Student: How does a binder grip a site that mixes exposed backbone, small hydrophobic patches and charges of both signs? That is the problem posed by this DUF4258 domain-containing protein.

The target sequence is: MVAMKFKCTQYFQAVRTRPDRAMIEDDWILRTLQSPDHEVIQADGRIRRWKRIEEREGRYLRVILLPDGETVHNAFFDRRFKL

The starting nanobody is: QVQLVESGGGSVQAGGSLRLSCAASGSISNIIFTGWYRQAPGKQRELVAAIIKGGRLLYADFVKGRFTISRDNAKNTVYLQMNSLKPEDTAVYYCKAETTTSGWYVRLFDYWGQGTQVTVSS

Backbone model:
């Protein structure tokens, strides 16, 4: 399956292979990038986007982008986020 | 590699103006963030203003419209116009650039200038 992909940092690539991150699907990250439920721009220019992931009991996935608005640096389920 | 050279610092009386310049050279095509930080004695370094890729501007709350960041693409230079200066603006001002490598899997690098002193007397 070579459909869609996103730019990411080598940090993101390394940490996503860990057991606590490996379940996060690329499709969920892409949905968060393309159609976020919420977005906050940090003081350092990095961008946080959240998306509700129905396949995981409606938990919110947080994706962190670099200031270029396109490079994924981090992704994890955010237990504290409420819309 | 990116090299950053700041200029334009100096001493000025309160209410005065200074214009800082940050000239970038080297592998500048992959800069995604250029910004000004400042550090006063005994304080942590803090963001003042930045230009991010795509042209979006960021300002710290304490700027309150007194400073303006801009870019001259022909000179690869970012400027900080500082107006209505106050003694509390006294600090060393540093230029920072963030870059990525090319491709789908990128490395992130930070580059800093040497700093330029700004002193505002009452």
């Amino acid at each position: 399956m070579v459909a869609m992909k996103f730019k990411c940092t080598q940090y993101f690539q390394a940490v996503r292979t860990r057991p606590d991150r490996a379940m996060i699907e690329d499709d969920w990250i892409l949905r968060t990038l393309q159609s976020p439920d919420h977005e906050v721009i940090q003081a350092d220019g990095r961008i946080r986007r959240w998306k509700r992931i129905e396949e995981r009991e409606g938990r919110y996935l947080r994706v962190i982008l670099l200031p270029d608005g396109e490079t994924v640096h981090n992704a994890f389920f955010d237990r504290r986020f409420k819309l | 590699q990116v090299q950053l050279v700041e200029s334009g610092g100096g001493s000025v009386q309160a209410g005065g103006s200074l214009r800082l310049s940050c000239a970038a050279s080297g592998s500048i095509s992959n800069i995604i963030f250029t910004g000004w930080y400042r550090q006063a004695p005994g304080k942590q370094r803090e963001l003042v203003a930045a230009i991010i890729k795509g042209g979006r501007l960021l300002y710290a709350d304490f700027v309150k419209g007194r400073f303006t960041i801009s870019r001259d693409n022909a000179k690869n230079t970012v400027y900080l116009q500082m107006n209505s200066l106050k003694p509390e603006d006294t600090a060393v001002y540093y230029c920072k650039a963030e870059t990525t490598t090319s491709g789908w899997y990128v490395r992130l690098f930070d580059y800093w200038g040497q700093g330029t002193q700004v002193t505002v007397s009452s």

Tutor: All structures and binding effects here are computed, and none has been checked by experiment. Numbering runs sequentially along each chain. The binder's CDR3 loop forms backbone hydrogen bonds with target C8 and Q10, while CDR1 and CDR2 gather around target L66, P67 and D68.

Student: Does F33->R disrupt the binder's association with the target?

Tutor: Yes, predicted association is severely disrupted. In CDR1, F33 rests against target P67, and with arginine no reliable binding arrangement emerges. A charged group is probably a poor cover for proline's nonpolar ring.

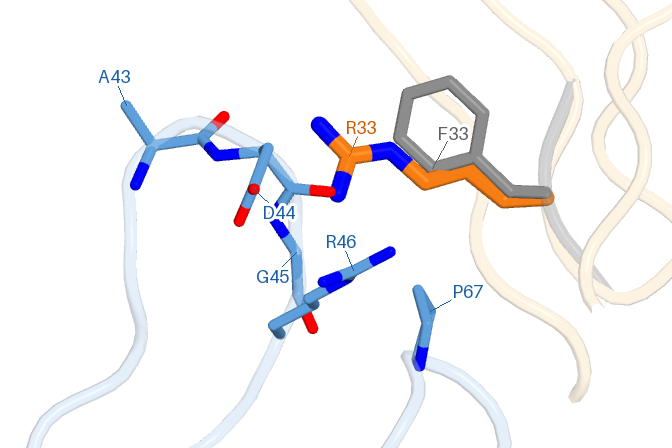
F33->R laid onto the earlier pose, with the old side chain gray, the new one orange, and target A43, D44, G45, R46 and P67 blue. Only one of the repeated predictions is pictured each time, with dashes for its possible hydrogen bonds; the text follows the consensus of the predictions, so the two can differ.

Student: Could you help me understand how I52->K/E98->F affects recognition?

Tutor: Modelled recognition suffers greatly. Binder I52 in CDR2 lies against target P67, which binder E98 in CDR3 only grazes. The variant cannot be placed with confidence. Charge beside the proline may be unwelcome, but either substitution could be responsible.

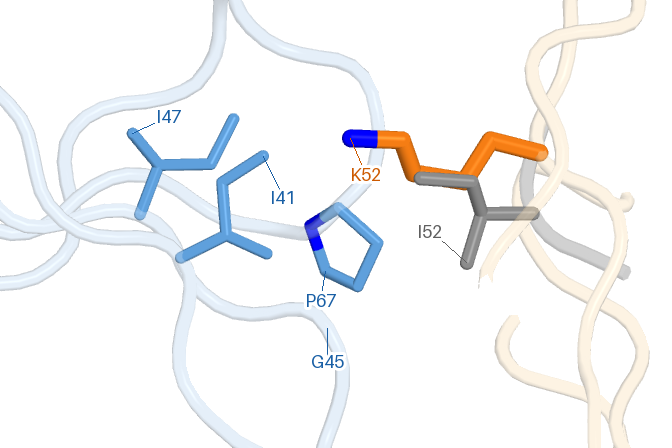
I52->K with target I41, G45, I47 and P67.

Student: Does W104->E/R107->Y tend to improve or spoil binding?

Tutor: It tends to spoil predicted binding. In CDR3, W104 spreads across target K5, F6 and K7. Glutamate gives up those contacts, keeping only the backbone hydrogen bond to target C8, while tyrosine meets target Q10 as arginine does. Binder I32 and F33 gain contacts with target P67 and D44 respectively, apparently too little to replace the broad ring.

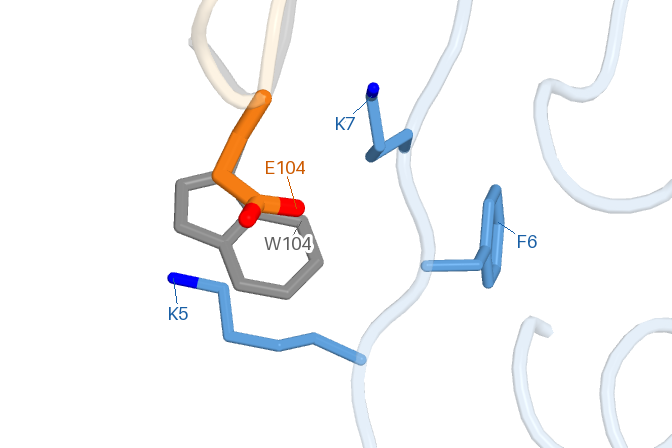
W104->E with target K5, F6 and K7.

Student: What is the expected affinity change for K53->R?

Tutor: None to speak of. Either positive side chain at this CDR2 position lies against target D68, so the chemistry changes little. The same extra CDR1 contacts appear without evident benefit, and the starting nanobody remains the working design.

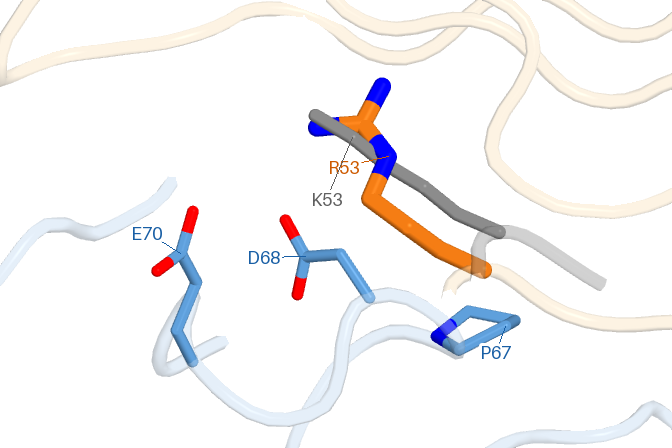
K53->R with target P67, D68 and E70.

Student: Before I put I52->T on the order sheet, does it hurt binding?

Tutor: No, it is predicted to help, and it joins the working design. Threonine keeps the contact with target P67, while binder F33 gains target D44 and binder K53 leaves target D68. A smaller, uncharged side chain may fit more easily here, though the contacts offer no clear explanation.

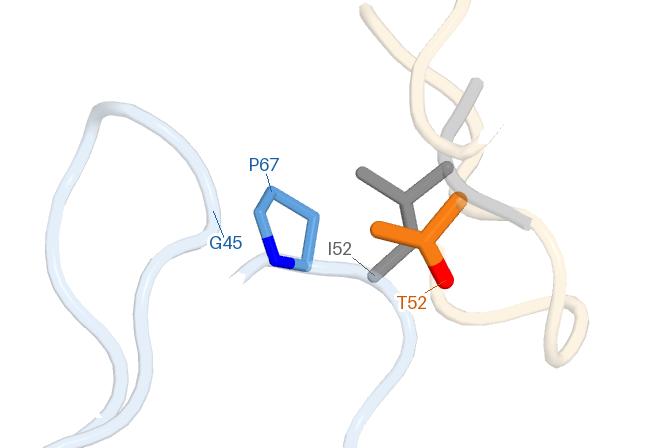
I52->T with target G45 and P67.

Student: With that threonine in place, does F33->R disrupt association?

Tutor: Yes, severely in the prediction. The phenylalanine now touches target D44 and P67, yet arginine again yields no dependable complex. A nearby acid does not seem to compensate for losing nonpolar contact.

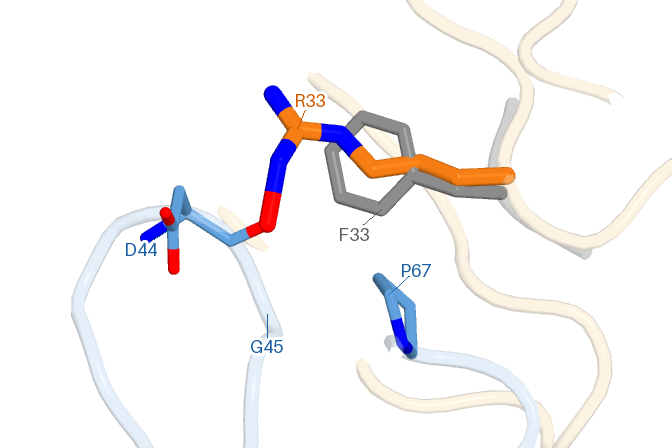
F33->R with target D44, G45 and P67.

Student: I wonder what R56->D/Y105->W does to recognition.

Tutor: Predicted recognition suffers. In the working design, R56 of CDR2 forms a salt bridge with target E39; aspartate loses it, though it still touches target I41. In CDR3, tryptophan stays against target Q13 but lacks tyrosine's hydrogen bond to it and its contact with target C8. Binder V106 also shifts from target T9 toward K7 and T71, so the cause is hard to assign.

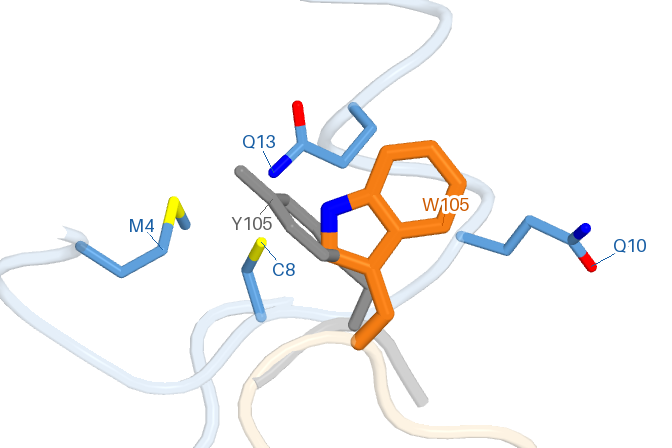
Y105->W with target M4, C8, Q10 and Q13.

Student: Would I32->K/V106->Q tend to improve binding or spoil it?

Tutor: It is predicted to spoil it badly, leaving no trustworthy pose. Binder I32 in CDR1 spans target L66, P67 and D68. Binder V106 sits against target T9 while its backbone bonds to target C8 and Q10. Both compact hydrophobic residues become longer and polar, and either change might unseat the binder.

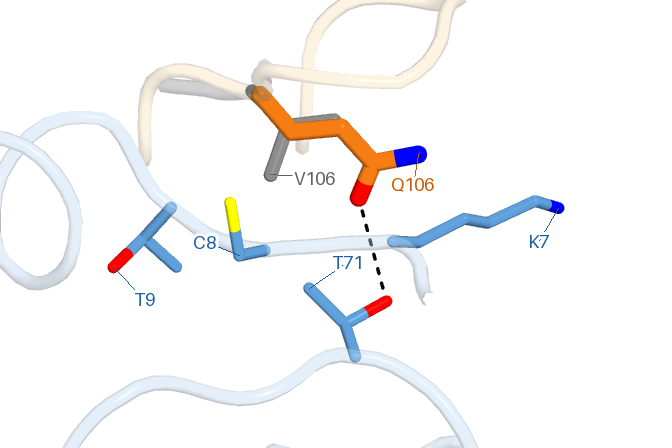
V106->Q with target K7, C8, T9 and T71.

Student: What affinity change should I expect from R107->E?

Tutor: Essentially none is predicted, so the working design keeps arginine. Both side chains touch target Q10. Tolerance of a full reversal suggests that charge matters little at this CDR3 position.

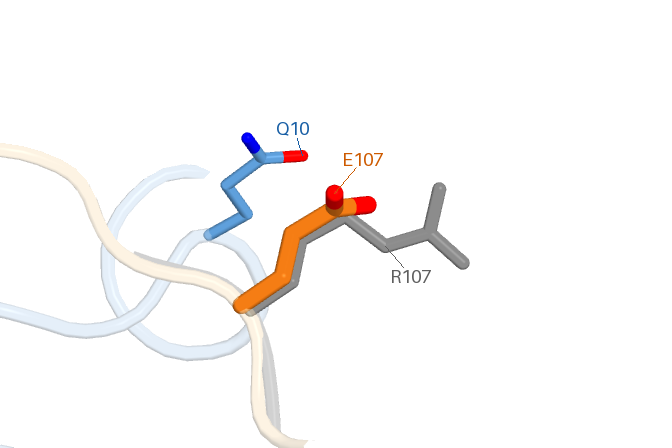
R107->E with target Q10.

Student: Before I order W104->Y/V106->L, does it hurt binding?

Tutor: Yes, modelled binding suffers greatly, and the binder's placement becomes uncertain. These positions supply the backbone bonds to target C8 and Q10. A smaller ring may cover target K5 to K7 less well, and leucine lacks valine's beta branching, which favors extended backbones. This trial cannot separate the two.

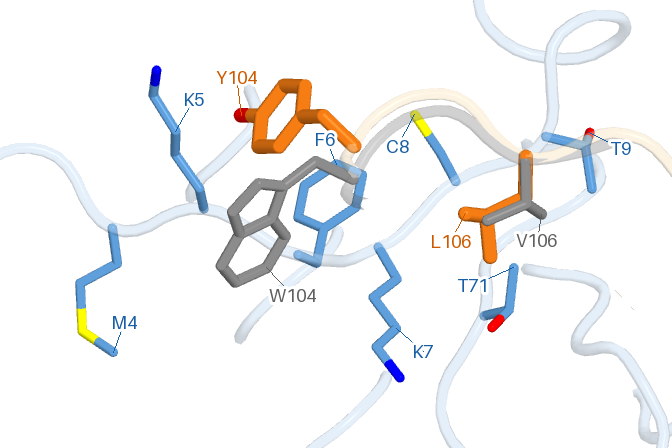
W104->Y/V106->L with target M4 through T9 and T71.

Student: Does F33->L disrupt association?

Tutor: No, predicted association is promoted, and leucine enters the working design. It keeps target P67 but releases target D44, and binder T52 loses its own contact with that proline. Fewer contacts do not explain a gain, but alongside the arginine trials this suggests a preference for a modest hydrophobic side chain.

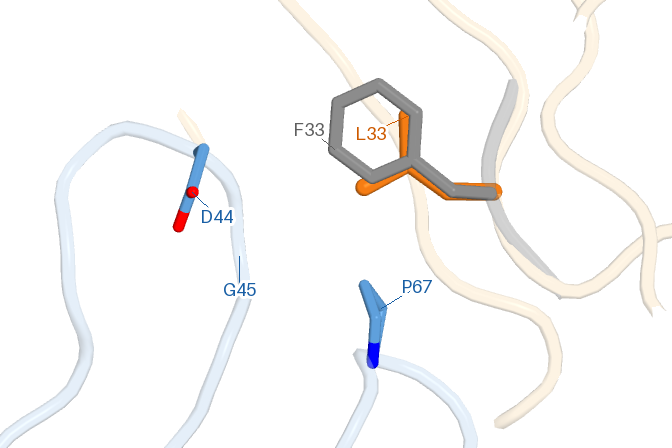
F33->L with target D44, G45 and P67.

Student: Can you explain the effect of W104->R on recognition?

Tutor: Computed recognition suffers greatly. The backbone bond to target C8 survives, but the packing across target K5, F6 and K7 disappears, and arginine brings positive charge close to that K5. Glutamate also loses this packing, so the missing ring is the likely common problem.

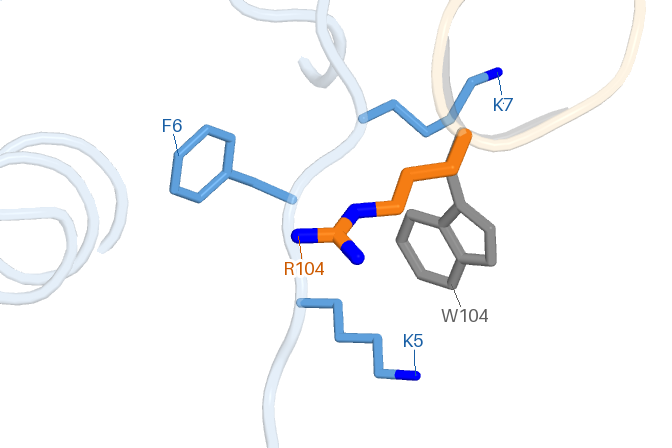
W104->R with target K5, F6 and K7.

Student: Please tell me whether L108->Y tends to improve or spoil binding.

Tutor: It spoils predicted binding by a wide margin. Both residues reach target L66 from CDR3, so the contacts leave this unexplained. Perhaps the larger, rigid ring fits poorly.

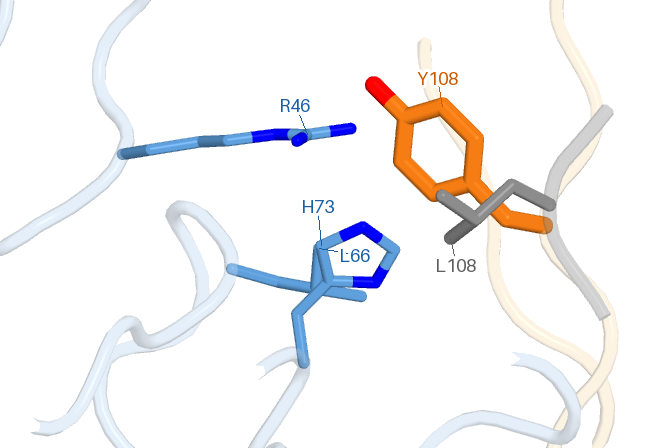
L108->Y with target R46, L66 and H73.

Student: What is the expected affinity change for Y105->R/V106->S?

Tutor: A large predicted decrease, with no convincing bound arrangement. The substitutions remove the ring against target C8 and Q13 and the branched side chain against target T9. That may loosen the backbone pairing, though neither is tested alone.

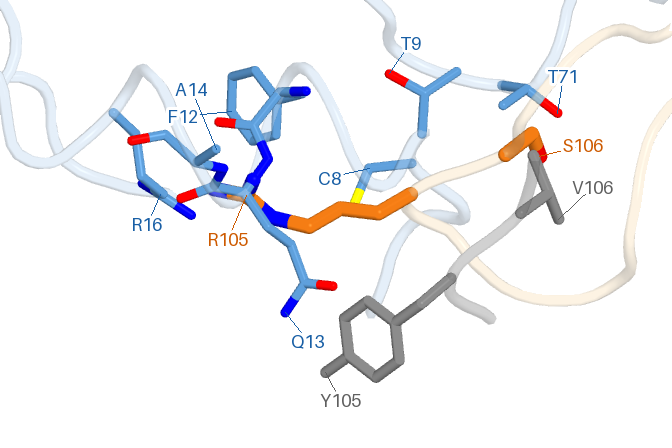
Y105->R/V106->S laid onto the earlier pose, with target residues including C8, T9, Q13 and R16.

Student: Before G54->L/Y105->L goes on the order sheet, does it hurt binding?

Tutor: No, it helps in the prediction, and the working design takes both. In CDR2, leucine reaches target D68, where glycine has no lasting contact. Binder L105 keeps target C8 and Q13 and adds Q10. Binder T52 and K53 also regain target P67 and D68 respectively. Added packing plausibly helps, but the credit belongs to the pair.

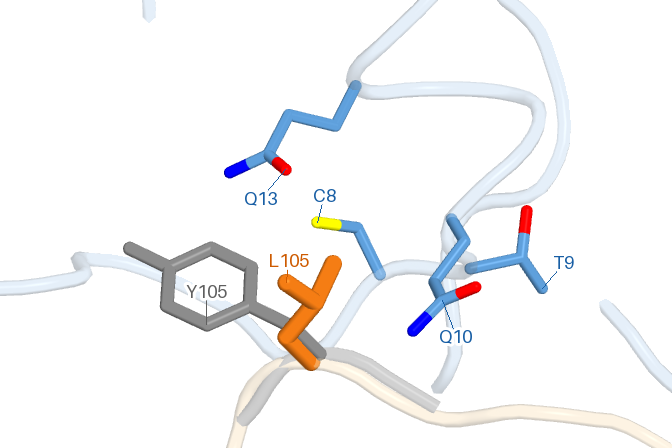
Y105->L with target C8, T9, Q10 and Q13.

Student: Does G103->E disrupt association?

Tutor: Yes, modelled association is strongly disrupted. Either residue merely brushes target K7, and binder V106 gains target T71, so the contacts do not account for it. Glycine may permit a CDR3 backbone shape that glutamate resists.

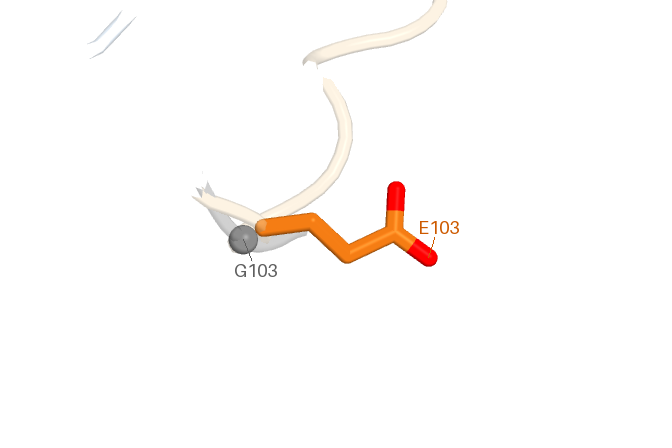
G103->E, with no target residue near enough to be drawn.

Student: How does V106->T affect recognition?

Tutor: Predicted recognition suffers, although the backbone bonds to target C8 and Q10 and the contact with target T9 all persist. Threonine has nearly valine's shape but swaps a methyl for a hydroxyl, which may be costly to shield from water.

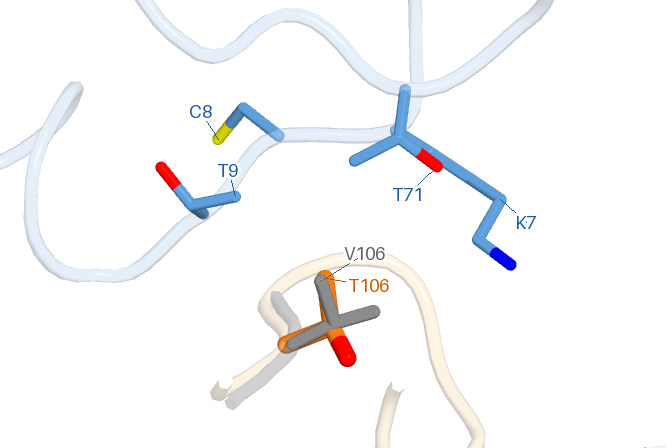
V106->T with target K7, C8, T9 and T71.

Student: Does R56->G tend to improve or spoil binding?

Tutor: It tends to spoil computed binding. Arginine leans on target I41, while glycine makes no consistent contact. Together with the aspartate trial, this suggests that a long, positive side chain suits the area around target I41 and E39.

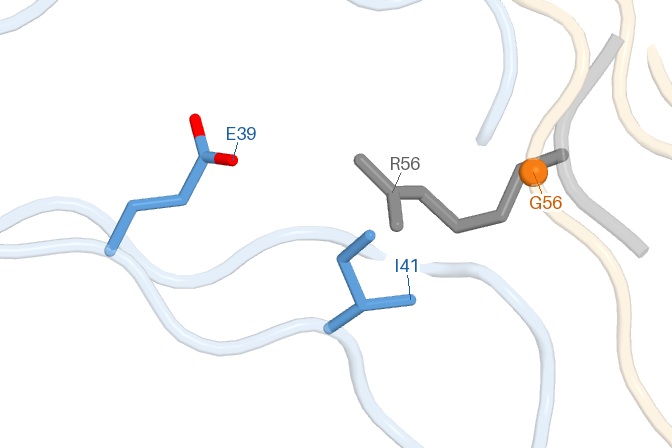
R56->G with target E39 and I41.

Student: Which design comes out best overall?

Tutor: The one carrying F33->L/I52->T/G54->L/Y105->L. It is predicted to bind far better than the starting nanobody, with a confidently modelled interface.

Its sequence is: QVQLVESGGGSVQAGGSLRLSCAASGSISNIILTGWYRQAPGKQRELVAAITKLGRLLYADFVKGRFTISRDNAKNTVYLQMNSLKPEDTAVYYCKAETTTSGWLVRLFDYWGQGTQVTVSS

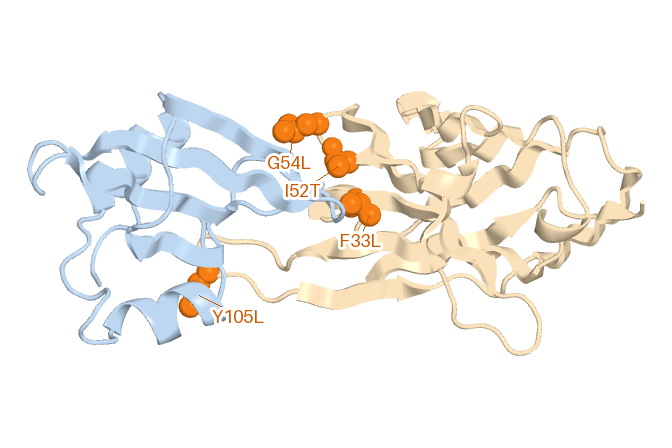
The whole final complex, with the target pale blue, the binder pale orange and the side chains of F33->L/I52->T/G54->L/Y105->L as orange spheres.

Student: So what does this target want from a binder?

Tutor: The predictions favor a CDR3 that pairs its backbone with target C8 and Q10 and surrounds those bonds with well-fitted nonpolar side chains. On the binder, that means the broad ring of W104, the branched V106 and the aliphatic L108, with glycine kept at 103. Binder position 107 accepts either charge.

Around target L66 to D68, they favor hydrophobic I32 and L33 and a small T52 on the binder, with binder R56 reaching target I41. Leucines at binder positions 54 and 105 are favored together. The predictions argue against arginine at binder position 33, charge at 104, polarity at 106, tyrosine at 108, glutamate at 103 and a shortened side chain at 56.